# Nanobody design against a Radiobacillus sporulation protein

Target, a Radiobacillus sporulation protein or one domain of it: MINKVLNMMKVGSAKVDLKLASRELKHGEHLTGVFELKGGWVSTKLKRLECDLVRECPGKKPEFIEPVKTLLTSKTINLGEQQEIAFSYLIPANLEPSSEDVKYCLRTKVVFMDDVKCVDSDEIVVKK

Starting nanobody: EVQLVESGGGLVQAGGSLRLSCVASGITISSDLLAWYRQPPGNERDWVATIYDEITAYADSVKGRFTVSRDNAKNTLYLQMNSLEPEDTATYYCWDEDERIWGQGTLVTVSS

Co-folded model of the target and the binder:
């Protein structure tokens, strides 16, 4: 009871933010950036980080194209500590360019051992 | 131990409304990609709606009539169904993509 209430009151006890070098990319360019992980009020252990490329079209189920980054770890993030995880991802050769009917997002999910989950969603534009 | 439990189904006349609920236990769904599917009698499950972060998406057959939402404080996913048609008759399932689990389903019957 008390621990559950304290966890609920610790909004932002762990956070993830994706910093992209560019949100507009052409076929053949690398999407690059950094996942910034920030510890909260208590030390917590990172279990996994998953970032997926998602395509959204009107009237269709959002489509997971492929993983951009997958990390399985048991790294501890101490109180007030910030960690950075860099990535580089080659945009697939056959992606349809962005338009009013085709939108791309990166969906980032970070899972910690305490059943704490953080998500971030970042739109990108794929140009011809 | 991890469960999704749907409720709110029933018999409704065409043109009516229902709100379905999907209560999660054993997990926190506030950050998950959540979806509603439906299985008409004798058919496969069809995608209905998805919600993740601030994004919602709908199948064309339900757009403008159905609204997906969630209440993080109650750990519950909702589907508001308006202007129901006999073709909406199905068992409705909630799906958590991140945990790869289905609910047990709730039956919606729309009579003419």

The site combines target strand residues, including E56, R107, K109, K117 and V119, with a loop carrying K60, K61 and P62. The nanobody's CDR1 and CDR3 meet the basic strand residues, its framework Y37 and W47 meet the loop, and CDR2 touches both regions. Numbering is sequential along each chain rather than by an antibody scheme.

All structures, and all verdicts on whether a mutation helps, hurts or leaves binding alone, come from computation rather than measurement. The working design is the best so far, and mutations always refer to the binder.

## Trial 1: D32Y and Y52E

In CDR1, D32 forms a salt bridge with target K117. In CDR2, Y52 hydrogen-bonds to target E56 and lies against P62 and R107. The variant is predicted to bind much more weakly and has no reliable pose. Losing an ion pair could be responsible, as could putting an acid near target E56.

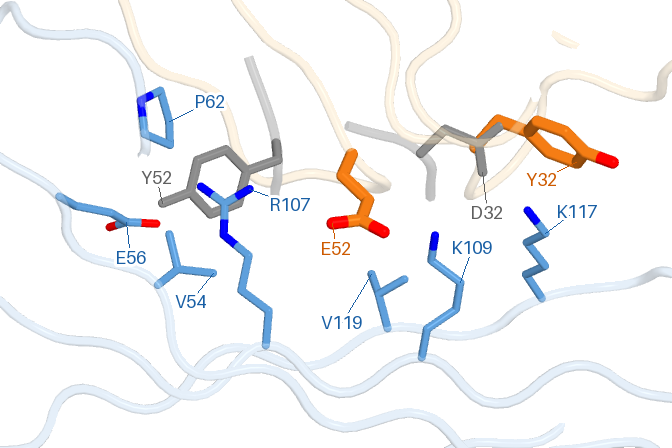
D32Y and Y52E near target E56, R107 and K117, with old side chains gray, new ones orange and target residues blue. Each close-up shows one of several predicted models, with close polar atoms joined by dashes; some don't hold up in repeat predictions, and the text doesn't count them.

## Trial 2: Y52E and D53P

Y52E is now paired with proline in place of D53, which rests on target V119. Predicted binding is again far weaker, with no dependable placement. The shared loss of the aromatic ring is suspect, though proline may also distort CDR2.

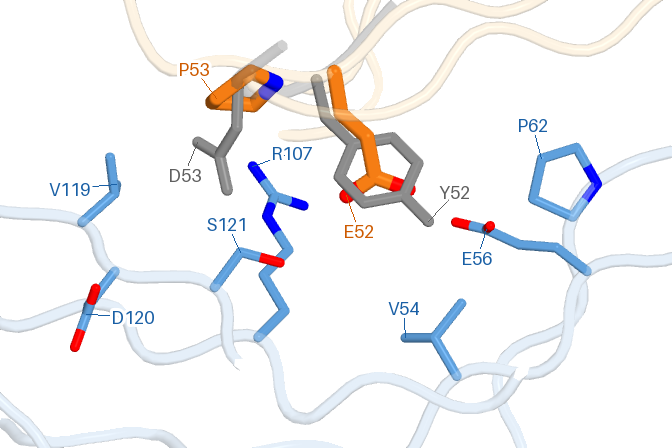
Y52E and D53P beside target E56, R107 and V119.

## Trial 3: T50A and Y52K

Both T50 and Y52 touch target P62. This pair is also predicted to bind much more weakly, and its pose is uncertain. Lysine could complement target E56 but would sit near R107. Neither charge has worked at position 52, hinting that the ring matters.

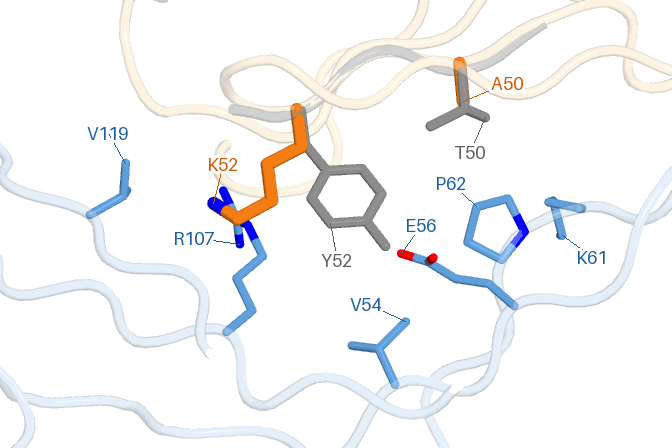
T50A and Y52K, overlaid on the earlier pose, near target E56, P62 and R107.

## Trial 4: Y52W and A57S

Y52 spans target E56, P62 and R107, while A57 touches P62. The variant is predicted to bind more tightly and becomes the working design.

W52 lies across target R107, V119, D120 and S121, and S57 stays on P62. The larger ring probably covers the strands better, outweighing the loss of binder T28's backbone hydrogen bond to target K117, although serine may contribute too.

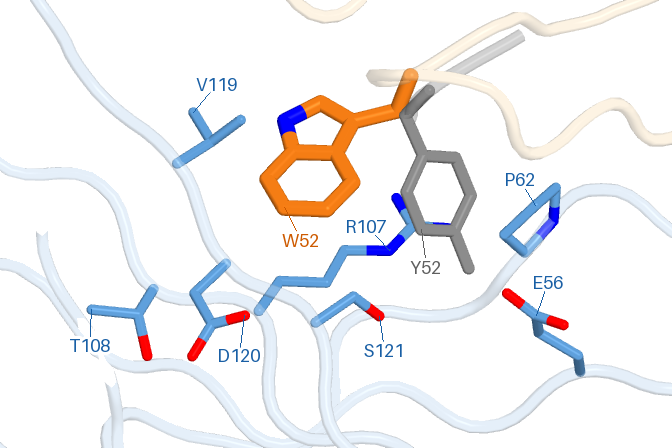
Y52W among target R107, V119, D120 and S121.

## Trial 5: S31A and A59T

S31 in CDR1 leans on target K117, and A59 in CDR2 only grazes target G59. Tighter binding is predicted, so both mutations are carried forward.

A31 fits against target K117, C118 and V119, and its backbone hydrogen-bonds to R107. Binder T28 regains its bond to target K117. Since T59 remains peripheral, a closer seating of CDR1 is the likelier explanation.

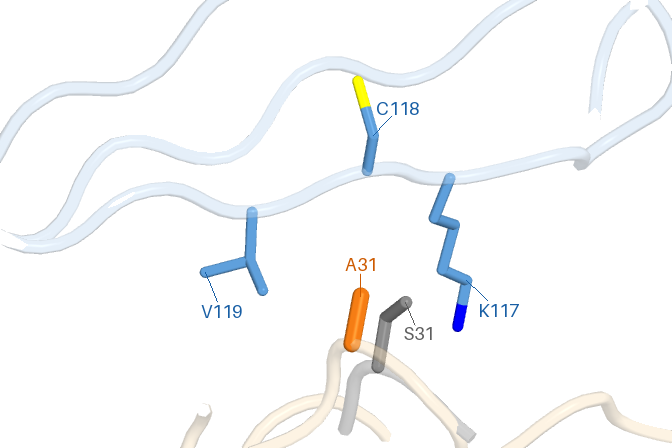
S31A against target K117, C118 and V119.

## Trial 6: A31L, D32Y and D53A

A31 holds its new contacts, and D32 now pairs with both target K109 and K117. D53 touches target V119 and hydrogen-bonds to S121, close to the like charge of D120. The triple mutant is predicted to bind much more weakly.

L31 loses the bond to target R107, Y32 trades two salt bridges for a hydrogen bond and packing at K117, and A53 makes no lasting contact. Binder T28 also loses its backbone bond. Any of these losses could contribute.

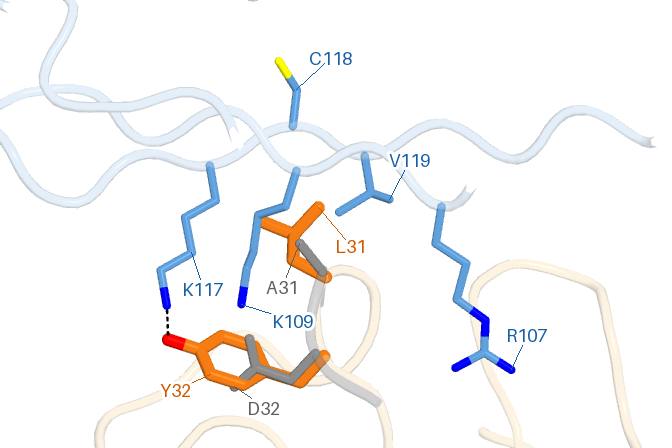
A31L and D32Y near target R107, K109, K117 and V119.

## Trial 7: L33R, Y58G and D98Y

L33 brushes target R107, Y58 brushes target G59 and K60, and D98 in CDR3 forms salt bridges with target R107 and K109. Predicted binding falls steeply, leaving no trustworthy pose. Removing an acid and adding arginine beside a basic patch plausibly creates repulsion, while glycine may loosen CDR2.

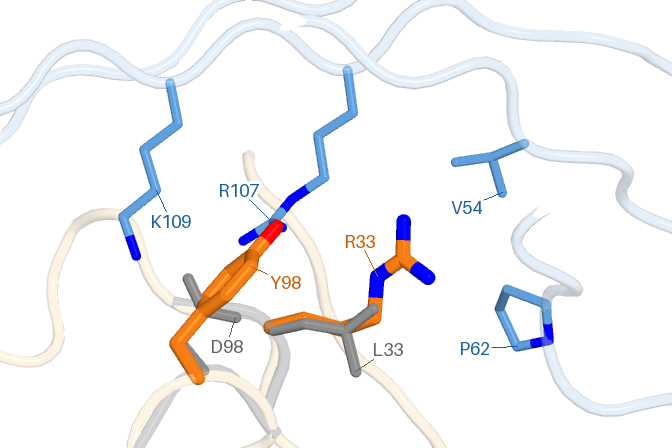
L33R and D98Y, overlaid on the earlier pose, near target R107 and K109.

## Trial 8: T28I, W52M and E99Q

T28's backbone and E99's charge both engage target K117. In the working design, W52 hydrogen-bonds to target E56 and covers C105, R107, V119 and S121. The variant is predicted to bind far more weakly and cannot be placed reliably. Methionine lacks the ring's flat face and donor group, but the lost E99 charge may matter too.

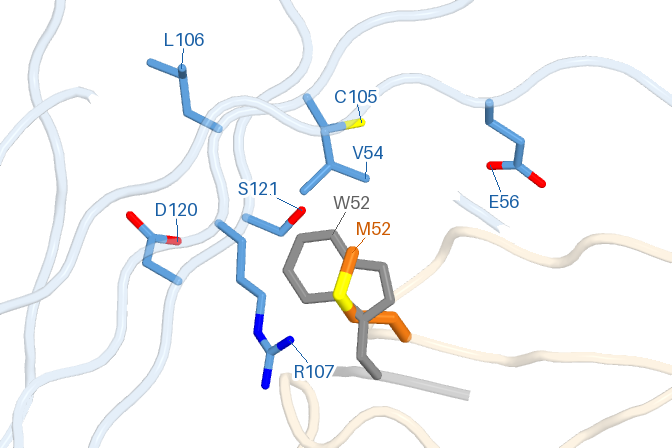
W52M near target E56, C105, R107 and S121.

## Trial 9: L33I, I55P and D98L

L33 and I55 make only glancing contacts, the latter with target E56, C105 and S121, whereas D98 carries two salt bridges. Much weaker binding is predicted, with the pose unresolved. Leucine cannot balance the target's positive charges, which may explain this, though proline in CDR2 is another candidate.

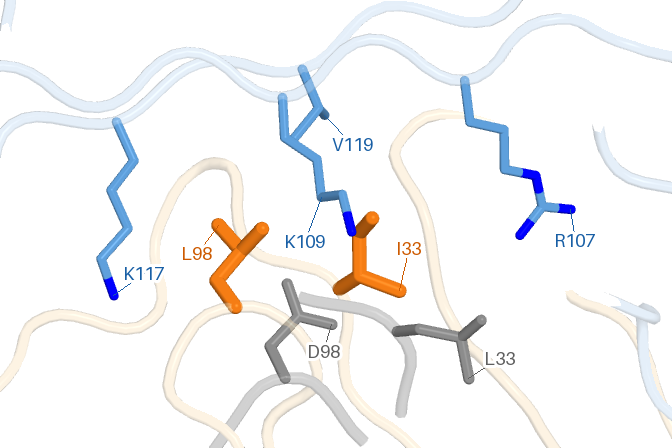
L33I and D98L near target R107, K109 and K117.

## Trial 10: D53L, S57N and Y58E

D53 contacts target V119 and S121, S57 sits on target P62, and Y58 skims the target loop. The combination is predicted to bind much more weakly.

N57 gains hydrogen bonds to the backbone of target C57, G59 and K60, but leaves P62 for P58. L53 keeps only target V119, E58 remains marginal, and binder D32 loses target K109. The new bonds apparently do not repay the lost contacts.

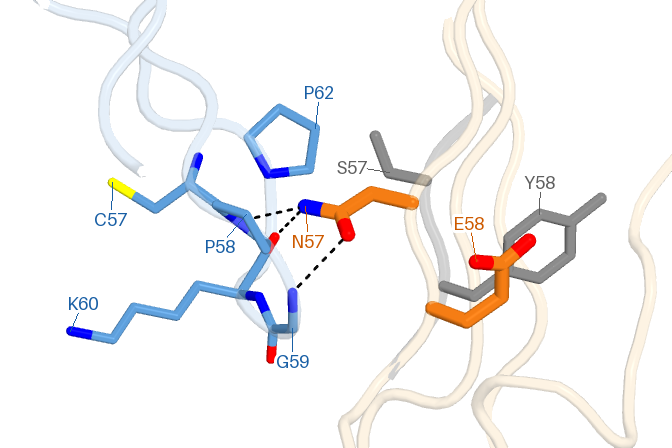
S57N and Y58E along the target segment from C57 to P62.

## Trial 11: A31F and I55Y

A31 nestles against target K117 to V119, while I55 has little contact. This variant is predicted to bind more weakly.

Y55 rests on target S121. F31 keeps target K117 and V119 but, like leucine, loses C118 and the backbone bond to R107. Bulk at position 31 may hold CDR1 away from the strands.

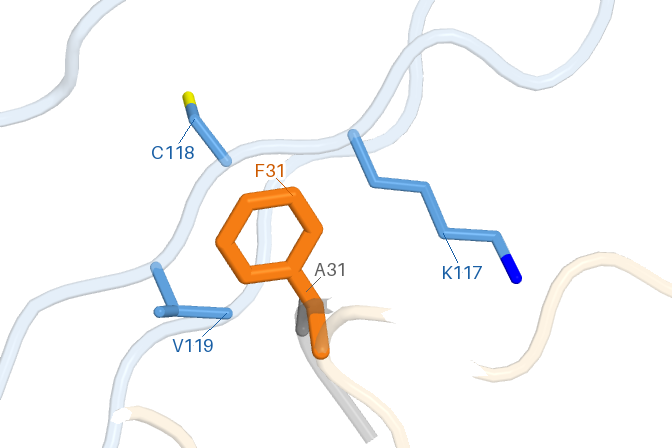
A31F against target K117, C118 and V119.

## Trial 12: S57T and D98S

S57 touches target P62, and D98 pairs with target R107 and K109. The prediction is for far weaker binding, without a settled pose. Serine is polar but supplies no charge, a plausible cause, although threonine's extra methyl group could also interfere.

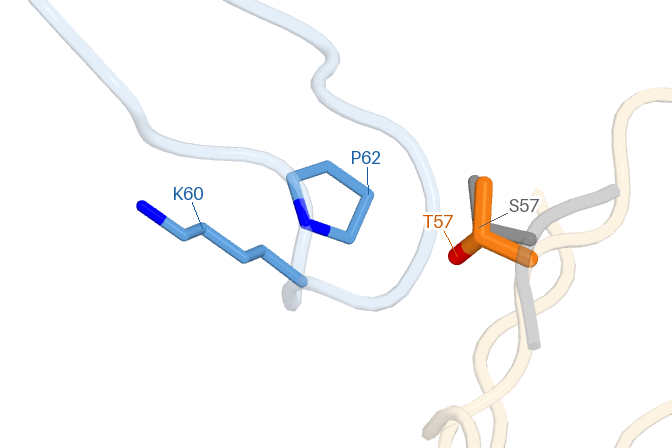
S57T beside target K60 and P62.

## Trial 13: T50A and S57T

T50 and S57 both rest on target P62. Despite the modest chemical changes, the variant is predicted to bind much more weakly. A50 retains the contact, while T57 nearly loses it. The fit around this proline may be sensitive to shape, but the contacts hardly explain so large a drop.

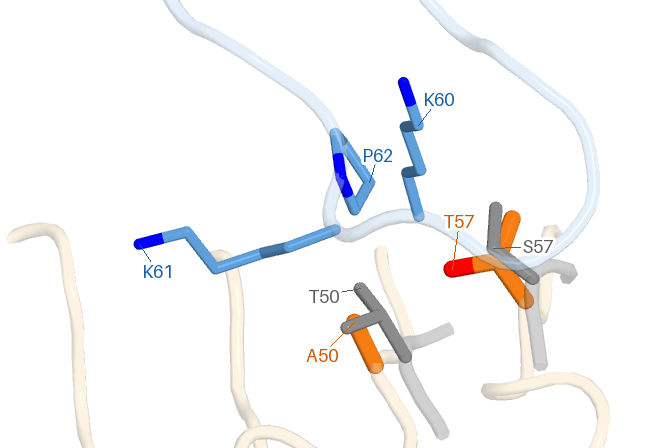
T50A and S57T near target K60, K61 and P62.

## Trial 14: T50N, I55L and D98L

T50 contacts target P62, I55 is peripheral, and D98 meets the basic patch. Predicted binding is far weaker, and no convincing pose emerges. As in the earlier replacements of D98, the missing charge is a likely factor, so this says little about the other two mutations.

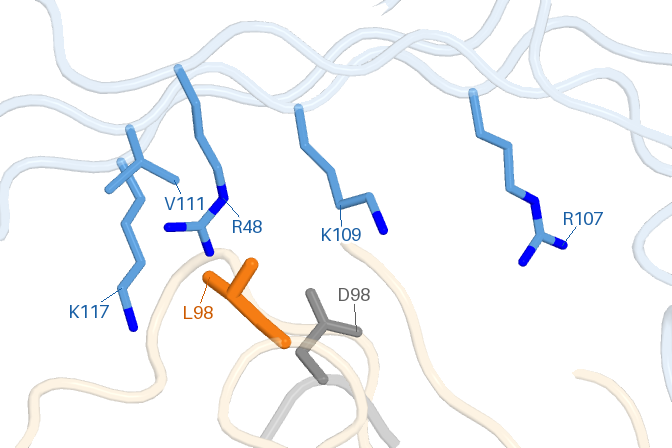
D98L near target R107, K109 and K117.

## Trial 15: W52E and S57N

W52 covers the target strands and bonds to E56, while S57 touches target P62. The pair is predicted to bind much more weakly, with no secure placement. Glutamate gives up the ring's broad surface and may repel target E56, consistent with the earlier glutamate variants.

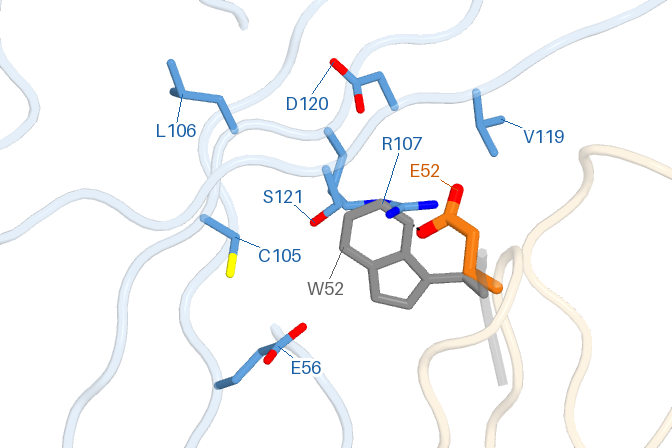
W52E among target E56, R107, V119 and S121.

## Trial 16: T50D and D53N

T50 lies on target P62, and D53 bonds to target S121 near the acidic D120. Weaker binding is predicted.

D50 and N53 keep their packing on target P62 and V119, respectively. However, the bond to target S121 disappears, as does binder Y37's bond to target K61. Relieving the like-charge pairing seems insufficient to offset these changes.

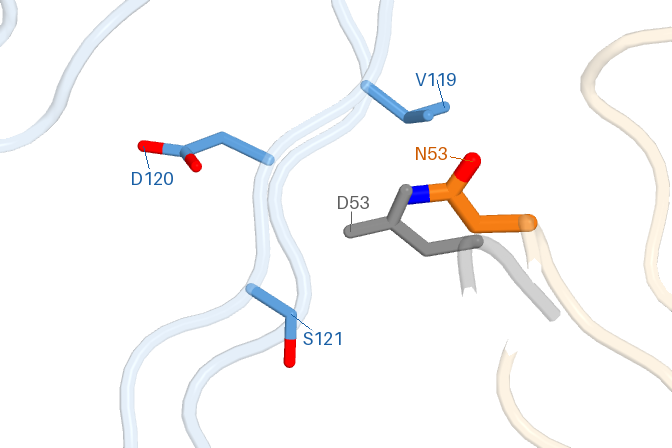
D53N beside target V119, D120 and S121.

## Trial 17: T59K, D98Y and E99D

T59 grazes target G59, D98 pairs with target R107 and K109, and E99 pairs with target K117. The variant is predicted to bind far more weakly.

K59 stays marginal, Y98 merely lies against target K109, and the shorter D99 has no stable partner. Losing all of these CDR3 salt bridges probably accounts for the drop.

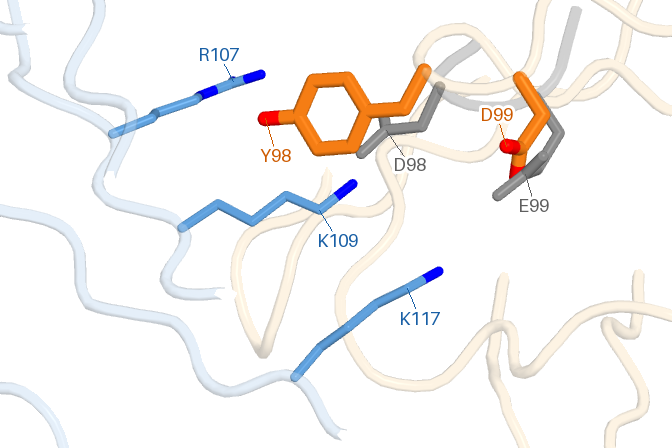
D98Y and E99D near target R107, K109 and K117.

## Trial 18: L33D, T50N and T59A

L33 only brushes target R107, T50 rests on target P62, and T59 skims target G59. The variant is predicted to bind more tightly, and all three mutations are kept.

D33 forms a salt bridge with target R107, while N50 and A59 keep their predecessors' contacts. Binder E97 gains a salt bridge to target K61, and binder Y37 switches from hydrogen bonding to packing there. Binder D32 loses target K117. The added acid at position 33 is the most plausible source of the gain, though it is not tested alone.

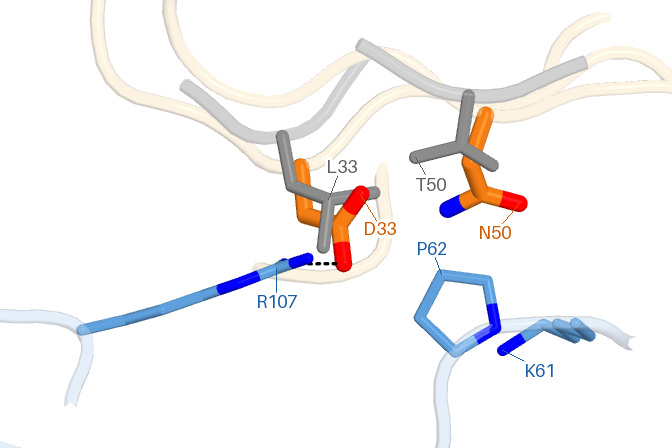
L33D and T50N near target R107, K61 and P62.

## The resulting design

The best design overall is that of trial 18: EVQLVESGGGLVQAGGSLRLSCVASGITISADDLAWYRQPPGNERDWVANIWDEITSYADSVKGRFTVSRDNAKNTLYLQMNSLEPEDTATYYCWDEDERIWGQGTLVTVSS

It carries S31A, L33D, T50N, Y52W and A57S, with position 59 back to alanine. It is predicted to bind much more tightly than the start, through a confidently modelled interface.

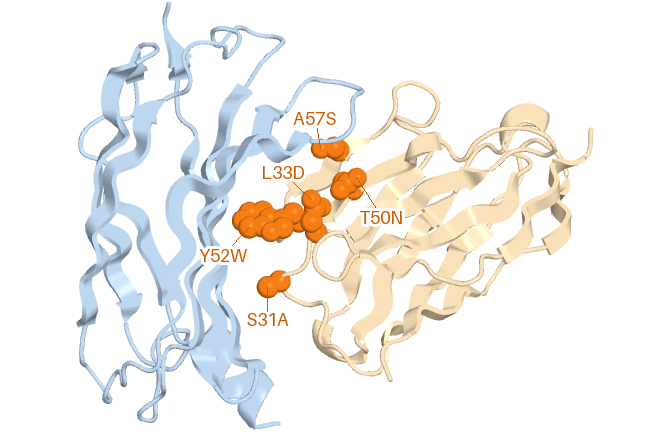
The final complex, with the target pale blue, the binder pale orange and side chains that differ from the start as orange spheres.

## What this target wants

The predictions favor acids facing the target's basic residues. In the final model, binder D33 pairs with target R107, D32 and D98 with K109, and E97 with K61. Every variant replacing D32 or D98 fares much worse, even though D98 ends up near target E50.

They also favor an aromatic at binder position 52, preferably tryptophan, over target R107, V119 and S121, with D53 alongside on V119. A small residue at binder position 31 suits the surface by target K117, where binder T28 adds a backbone hydrogen bond. Against the target loop, binder Y37 meets K61, W47 spans G59 to P62, and compact N50 and S57 touch P62.

The models argue against bulk at binder position 31, charged or flexible replacements at 52, anything larger than serine at 57, and removing acids from the interface. Since every trial combines mutations, these preferences are inferences from recurring patterns.